A binder for this prophage protein has to cover a chemically mixed surface, where methionine, leucine and aromatic side chains lie among lysines and acidic residues. The problem is to shield the nonpolar groups from water while leaving the neighboring charges either paired or solvated.

The target sequence is: MEKKVIIGGKEVRLVSSGATPIFYKNAFKADFFEDFGEIMEIADTASKAKKGQEMKALLPMFKSGQIAKLYNFMWVYAKNADQSIKPLDEWIESFDEFPLFDFLQELMDLMMSSITTKKG

The starting design, an 88-residue helical minibinder, is: GKTIKEREIEKIKEALELLVKIEEKHSAEELDKEVEELIERSEKGRNFMRRFLERMGSSESNYRVARILAMLMLGMNDEYFRELEKYA

This is the structural model for those sequences.
């Protein structure tokens, strides 16, 4: 799966592939599927919160530091598309801004594609 | 100074904290109506909801997740953040 997004005025290609777990492990010394699973567990818990308490249910994302992993995911998909990009923190600093929620849906599409292990 | 990533994480935290304050001041029924109206008035919010539900499906749980994320996205914008402060 391939997506294109505009980040800080720059076009960025994002690709999911069978190499994604390898790039992630090499860059972050962590398991891609494990980190993904932790994010999805918080989202699932929030979706089951009582009406009127949904926002409060997301607070653990910051106490556990899990939001930073969304930037890891963005980087790994960009790395799949262009293996010459800099490490995460340098790469993000090359943009004027990095408004994560403007391209969150494209990130989610790529993440779901990575879990379903779609063939071809 | 702070990096771009650190600043973005801080903005997300600020938006979420504001939305929690709003959530605490209103009944669930009032929040449903207010949240739907705020999202519906925004082209960006309407587009986010439509695209999300088209991709993920329109189940009740997906709808609730979509609303959460749409409100966070809107709260990242300074103009909308100031509008939201009126509800806190």

Every structure here is computed, and each mutation's effect is inferred from the predicted interface rather than measured.

In the starting model, binder helix 1 runs from target I92 and F98, past Y71 and F62, to M55. Helix 2 touches the target loop at K51, helix 3 follows the target from D102 to M112, and helix 4 lies against target S47, M55, L58 and F101. Each trial is compared with the parent sequence, the best design up to that point.

## Trial 1: R51P

R51P, in binder helix 3, is predicted to destabilize the complex. The arginine rests against target Q105 and forms a salt bridge with E106, whereas proline makes no lasting contact, and binder F48 also loses its hold on Q105. Proline lacks an amide hydrogen and may distort the helix, a cost that cannot be separated here from that of the missing salt bridge. The mutation is dropped.

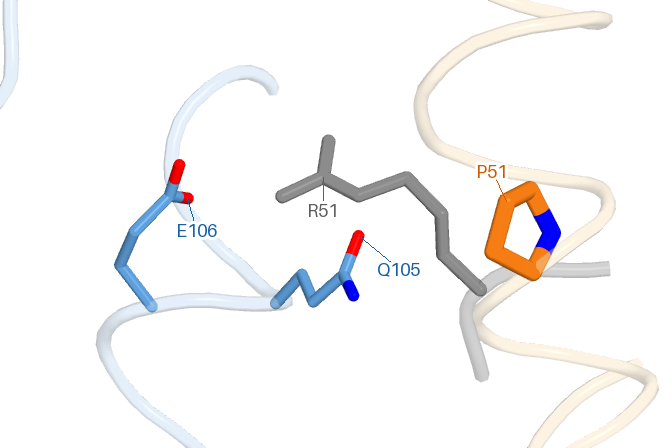
R51P beside target Q105 and E106, with the old side chain in gray, the new one in orange and target residues in blue. Dashes in these pictures mark polar contacts in a single prediction; the text goes by what most predictions agree on, which may be fewer bonds.

## Trial 2: R55Q

One turn further along, R55Q leaves predicted affinity about the same. Glutamine replaces the salt bridge to target D109 with a hydrogen bond and reaches M112, giving up both a hydrogen bond to Q105 and a like-charge approach to K3. Binder R51 now pairs with D109, which may compensate. The parent sequence stands.

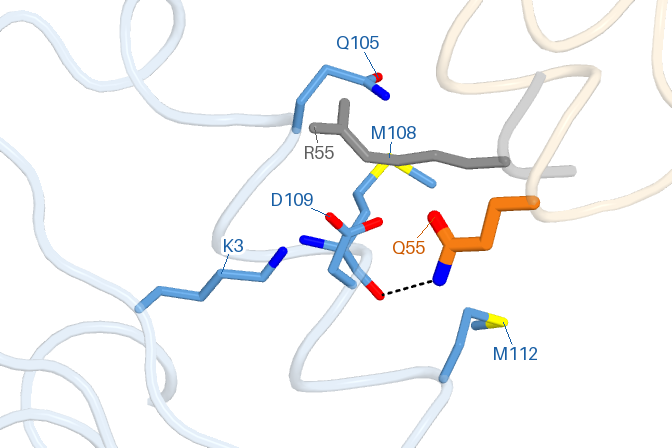
R55Q with target K3, Q105, M108, D109 and M112.

## Trial 3: L19M

The helix 1 mutation L19M is computed to be neutral and is not kept. Leucine and methionine both lie against target M55, suggesting that either nonpolar side chain can cover it. Small contact shifts elsewhere have no clear net effect.

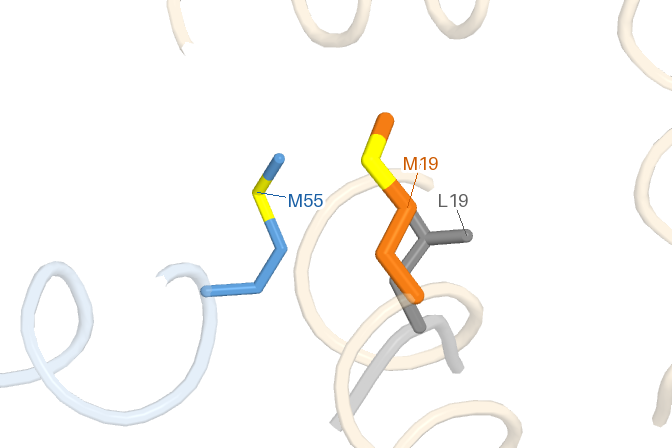
L19M next to target M55.

## Trial 4: K5Y

K5Y, near the start of helix 1, comes out level in the prediction. Tyrosine preserves the contacts with target Y71 and I92, while the salt bridge to D89 disappears and a backbone hydrogen bond to E93 appears. The charge pair seems dispensable, although the parent sequence retains lysine.

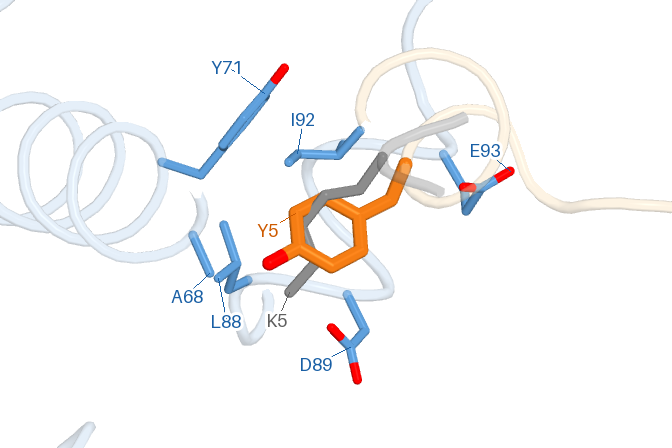
K5Y among target Y71, D89, I92 and E93.

## Trial 5: V35Y

V35Y, in helix 2, is computed to be favorable. Neither valine nor tyrosine touches the target consistently. Elsewhere, binder I9 gains contact with target F62, and binder E23 loses a hydrogen bond to the backbone of target Q53. These shifts do not readily explain the result, though the larger ring might act through the binder's own packing. V35Y enters the parent sequence.

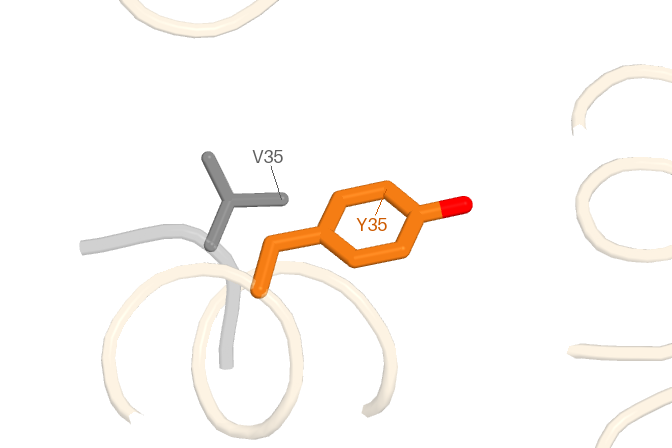
V35Y, with no target residue near enough to be drawn.

## Trial 6: E8S

Predicted affinity holds steady with E8S in helix 1. Glutamate leans on target F98; serine keeps that contact and adds hydrogen bonds to target Y71 and the F98 backbone. Such bonds replace others made with water, which may be why they bring no net gain. E8 stays.

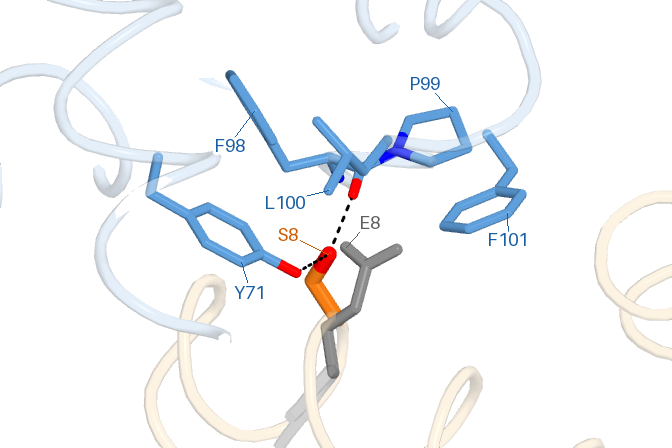
E8S near target Y71 and the stretch from F98 to F101.

## Trial 7: E23D

At the far end of helix 1, E23D is expected neither to help nor to hurt. Glutamate hydrogen-bonds to the backbone of target E54, M55 and K56. The shorter aspartate loses these bonds and the contacts with G52 and Q53, while remaining against M55 and near the like charge of E54. The network apparently contributes less than its geometry suggests. The parent sequence is unchanged.

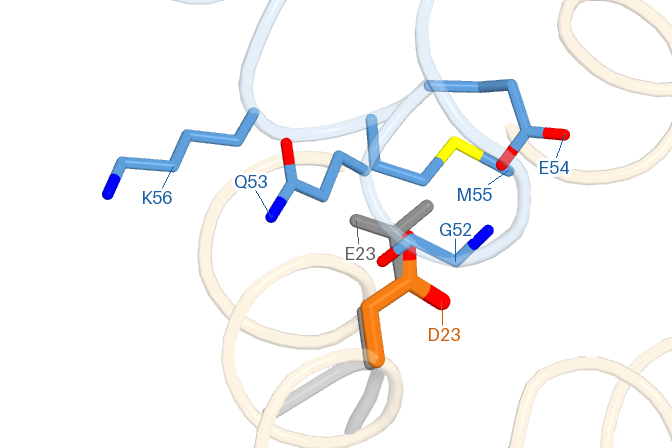
E23D alongside target residues G52 through K56.

## Trial 8: F48Y

F48Y, in helix 3, makes no appreciable difference to the prediction and is set aside. The backbone hydrogen bond to target Q105 persists, and tyrosine also packs against that residue. An added hydroxyl seems acceptable beside this polar side chain.

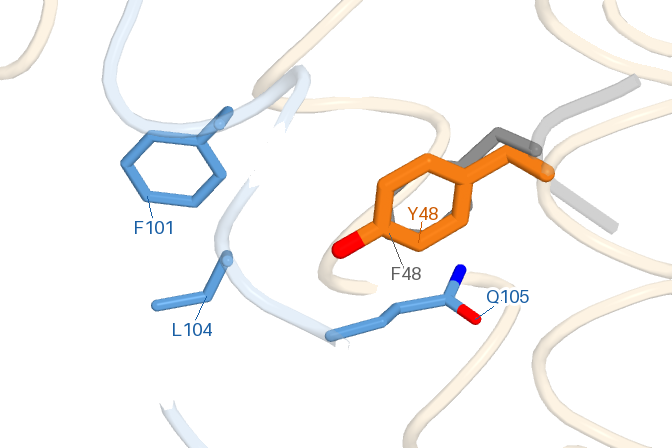
F48Y with target F101, L104 and Q105.

## Trial 9: L72K

With L72K, in helix 4, predicted affinity falls sharply. Lysine still touches target F101, as leucine does, and the only contact lost is between binder I9 and target F62. The likely cost is chemical: a charged amine in this nonpolar patch must shed water without gaining a counter-charge. A preserved contact can therefore conceal a poor match, and leucine is retained.

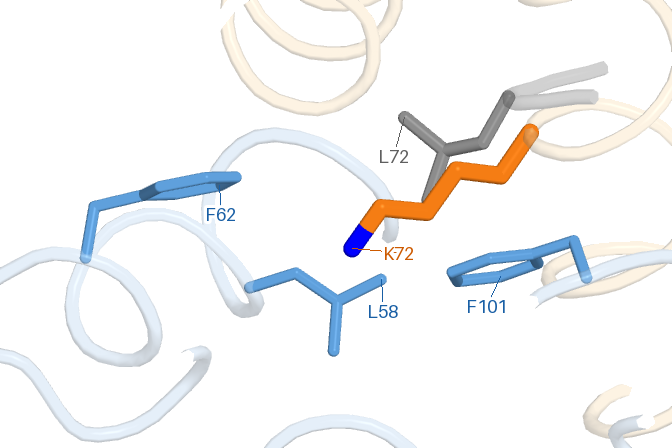
L72K beside target L58, F62 and F101.

## Trial 10: K5M

K5M ties with the parent sequence in the prediction and is not adopted. Methionine remains against target Y71 but gives up I92 and the salt bridge to D89. As with tyrosine at this helix 1 position, removing the charge carries no evident penalty.

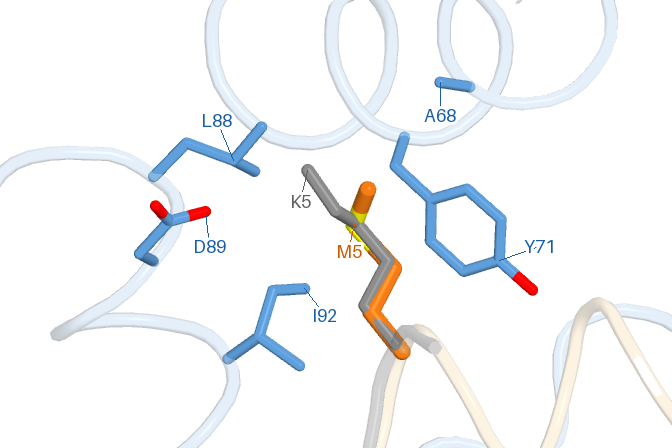
K5M among target A68, Y71, L88, D89 and I92.

## Trial 11: L16F

In the middle of helix 1, L16F is computed to have little effect. Phenylalanine meets the same target residues as leucine: M55, L58, L59 and F62. Binder V20 meanwhile loses target K56 and L59, and binder I9 loses F62, so the bulkier ring may fit at its neighbors' expense. L16 remains.

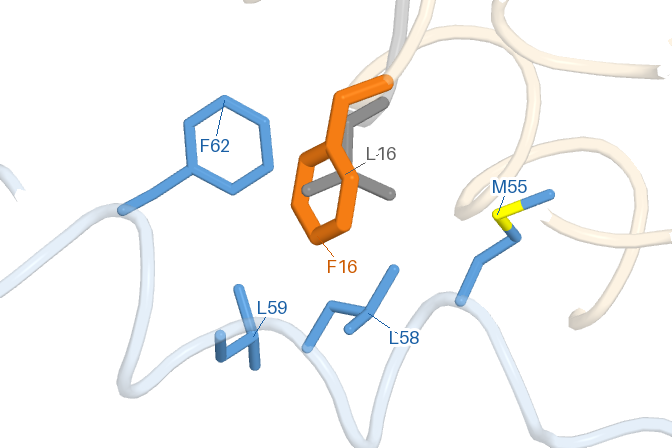
L16F against target M55, L58, L59 and F62.

## Trial 12: K5R

K5R leaves the modelled stability of the complex essentially unchanged. Arginine reproduces lysine's contacts with target Y71 and I92 and its salt bridge to D89, and extends to L88. Every side chain tried here reaches Y71, and the position appears indifferent to which one does so. Lysine stays in place.

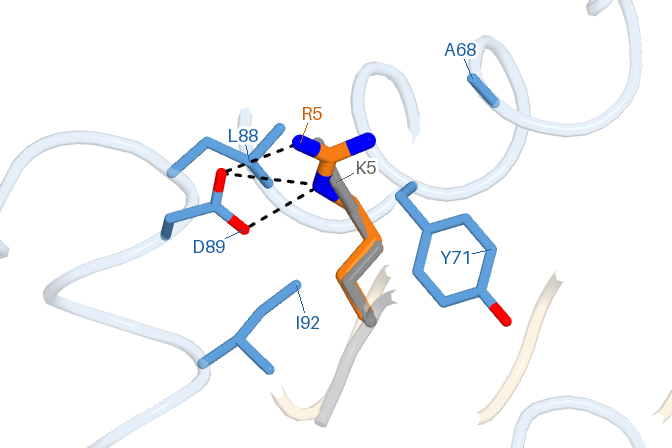
K5R with target Y71, L88, D89 and I92.

## Trial 13: I4K

The adjacent mutation I4K is also predicted to be neutral. Isoleucine lies against target I92, E93 and F98. Lysine leaves I92 and F98 for D96 and E97, forms a salt bridge with E93, and hydrogen-bonds to the backbone of E93 and F95. On this acidic stretch, polar interactions plausibly make up for lost nonpolar ones. The mutation is not carried forward.

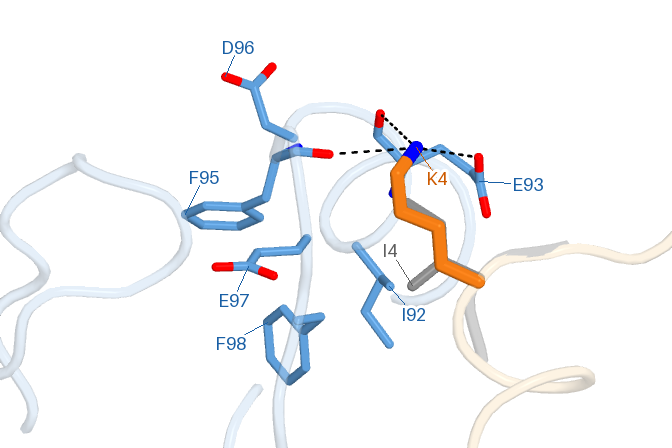
I4K beside target I92, E93 and residues F95 through F98.

## Trial 14: I9V

I9V, in helix 1, neither raises nor lowers predicted affinity noticeably. Isoleucine spans target F62, I67, A68 and Y71, whereas valine reaches only Y71. Contacts elsewhere are both lost and gained, and they do not explain why the smaller side chain is tolerated. The parent sequence keeps I9.

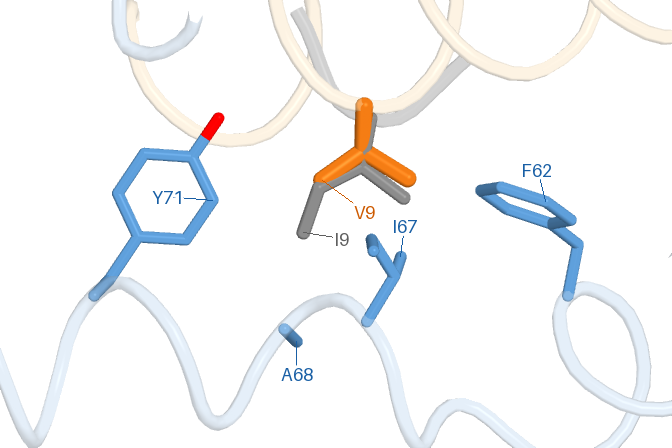
I9V facing target F62, I67, A68 and Y71.

## Trial 15: R55T

R55T, in helix 3, comes out about even in the prediction. Like glutamine, threonine exchanges the salt bridge to target D109 for a hydrogen bond and touches M112. A neutral polar partner thus appears sufficient at this position, though arginine is kept.

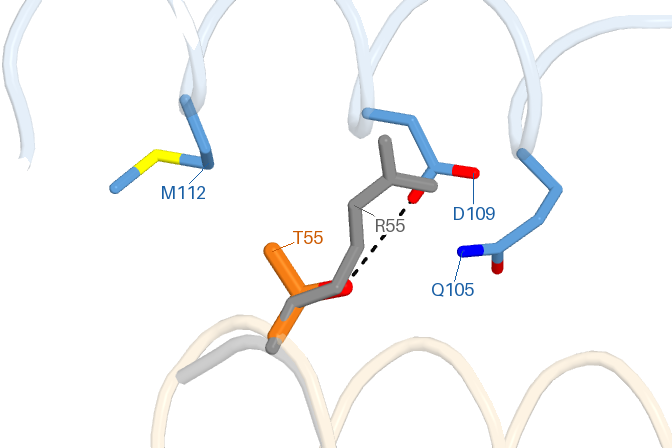
R55T with target Q105, D109 and M112, the old binder superimposed on the new pose.

## Trial 16: V65L

V65L, in helix 4, is predicted to stabilize the complex. Valine sits against target S47, while the longer leucine reaches A43, a nonpolar partner. Binder I68 also gains target A46, binder M56 meets target M112, and binder R55 bonds to the backbone of target D109, although binder F48 loses its hydrogen bond to target Q105. A closer fit against the alanine face of the target helix is a plausible cause. V65L joins the parent sequence.

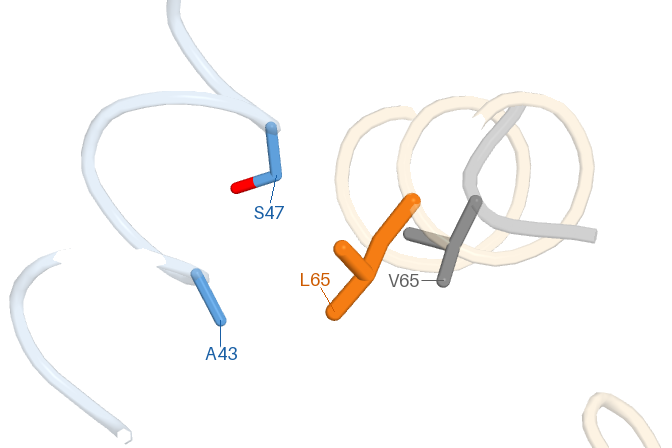
V65L next to target A43 and S47.

## Trial 17: A28N

The helix 2 mutation A28N is expected to make little difference and is not retained. Asparagine keeps alanine's contact with target K51 and adds a hydrogen bond to the G52 backbone. Binder R67 gains a salt bridge to target E54 as binder R51 loses one to target D109, so the polar changes may roughly cancel.

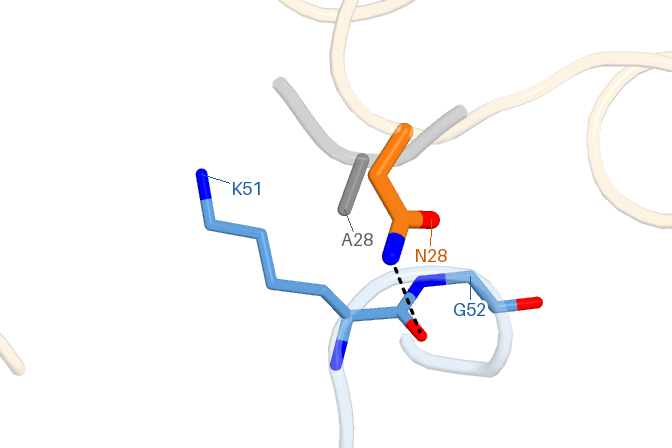
A28N beside target K51 and G52.

## What the predictions favor

The best design of the series carries V35Y and V65L, and it comes out far ahead of the start in the prediction, with a confidently modelled interface.

Its sequence is: GKTIKEREIEKIKEALELLVKIEEKHSAEELDKEYEELIERSEKGRNFMRRFLERMGSSESNYRLARILAMLMLGMNDEYFRELEKYA

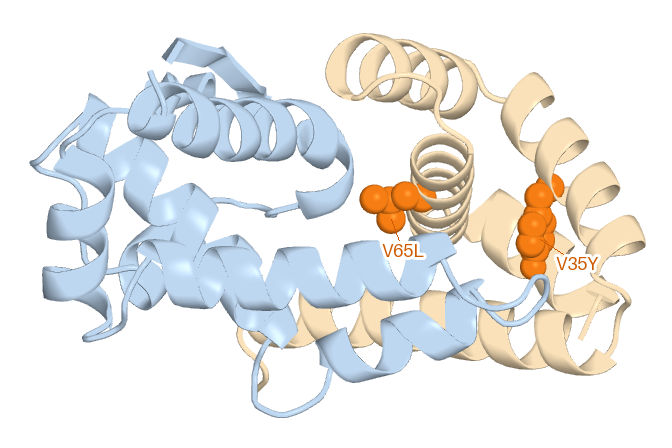
The whole final complex, with the target in pale blue, the binder in pale orange and the side chains that differ from the start as orange spheres.

The predictions favor a nonpolar center to the interface. Binder I12, L16, L19 and V20 in helix 1, with I68, M71, L72, M73 and M76 in helix 4, together cover target M55, L58, L59, F62 and F101. Most of these positions are untested, but position 72 strongly prefers leucine to lysine, while positions 16 and 19 accept phenylalanine and methionine, respectively. At binder position 65, a leucine reaching target A43 is favored over valine. Tyrosine is favored at position 35, apparently for indirect reasons.

The surrounding polar contacts are more permissive. Binder positions 4, 5, 8, 23, 28 and 55 gain or lose hydrogen bonds or salt bridges with little change in predicted affinity, so adding such bonds is no guarantee of improvement. What the predictions advise avoiding is a positive charge at position 72, against target F101, and a proline at position 51, where arginine suits the helix and pairs with target E106.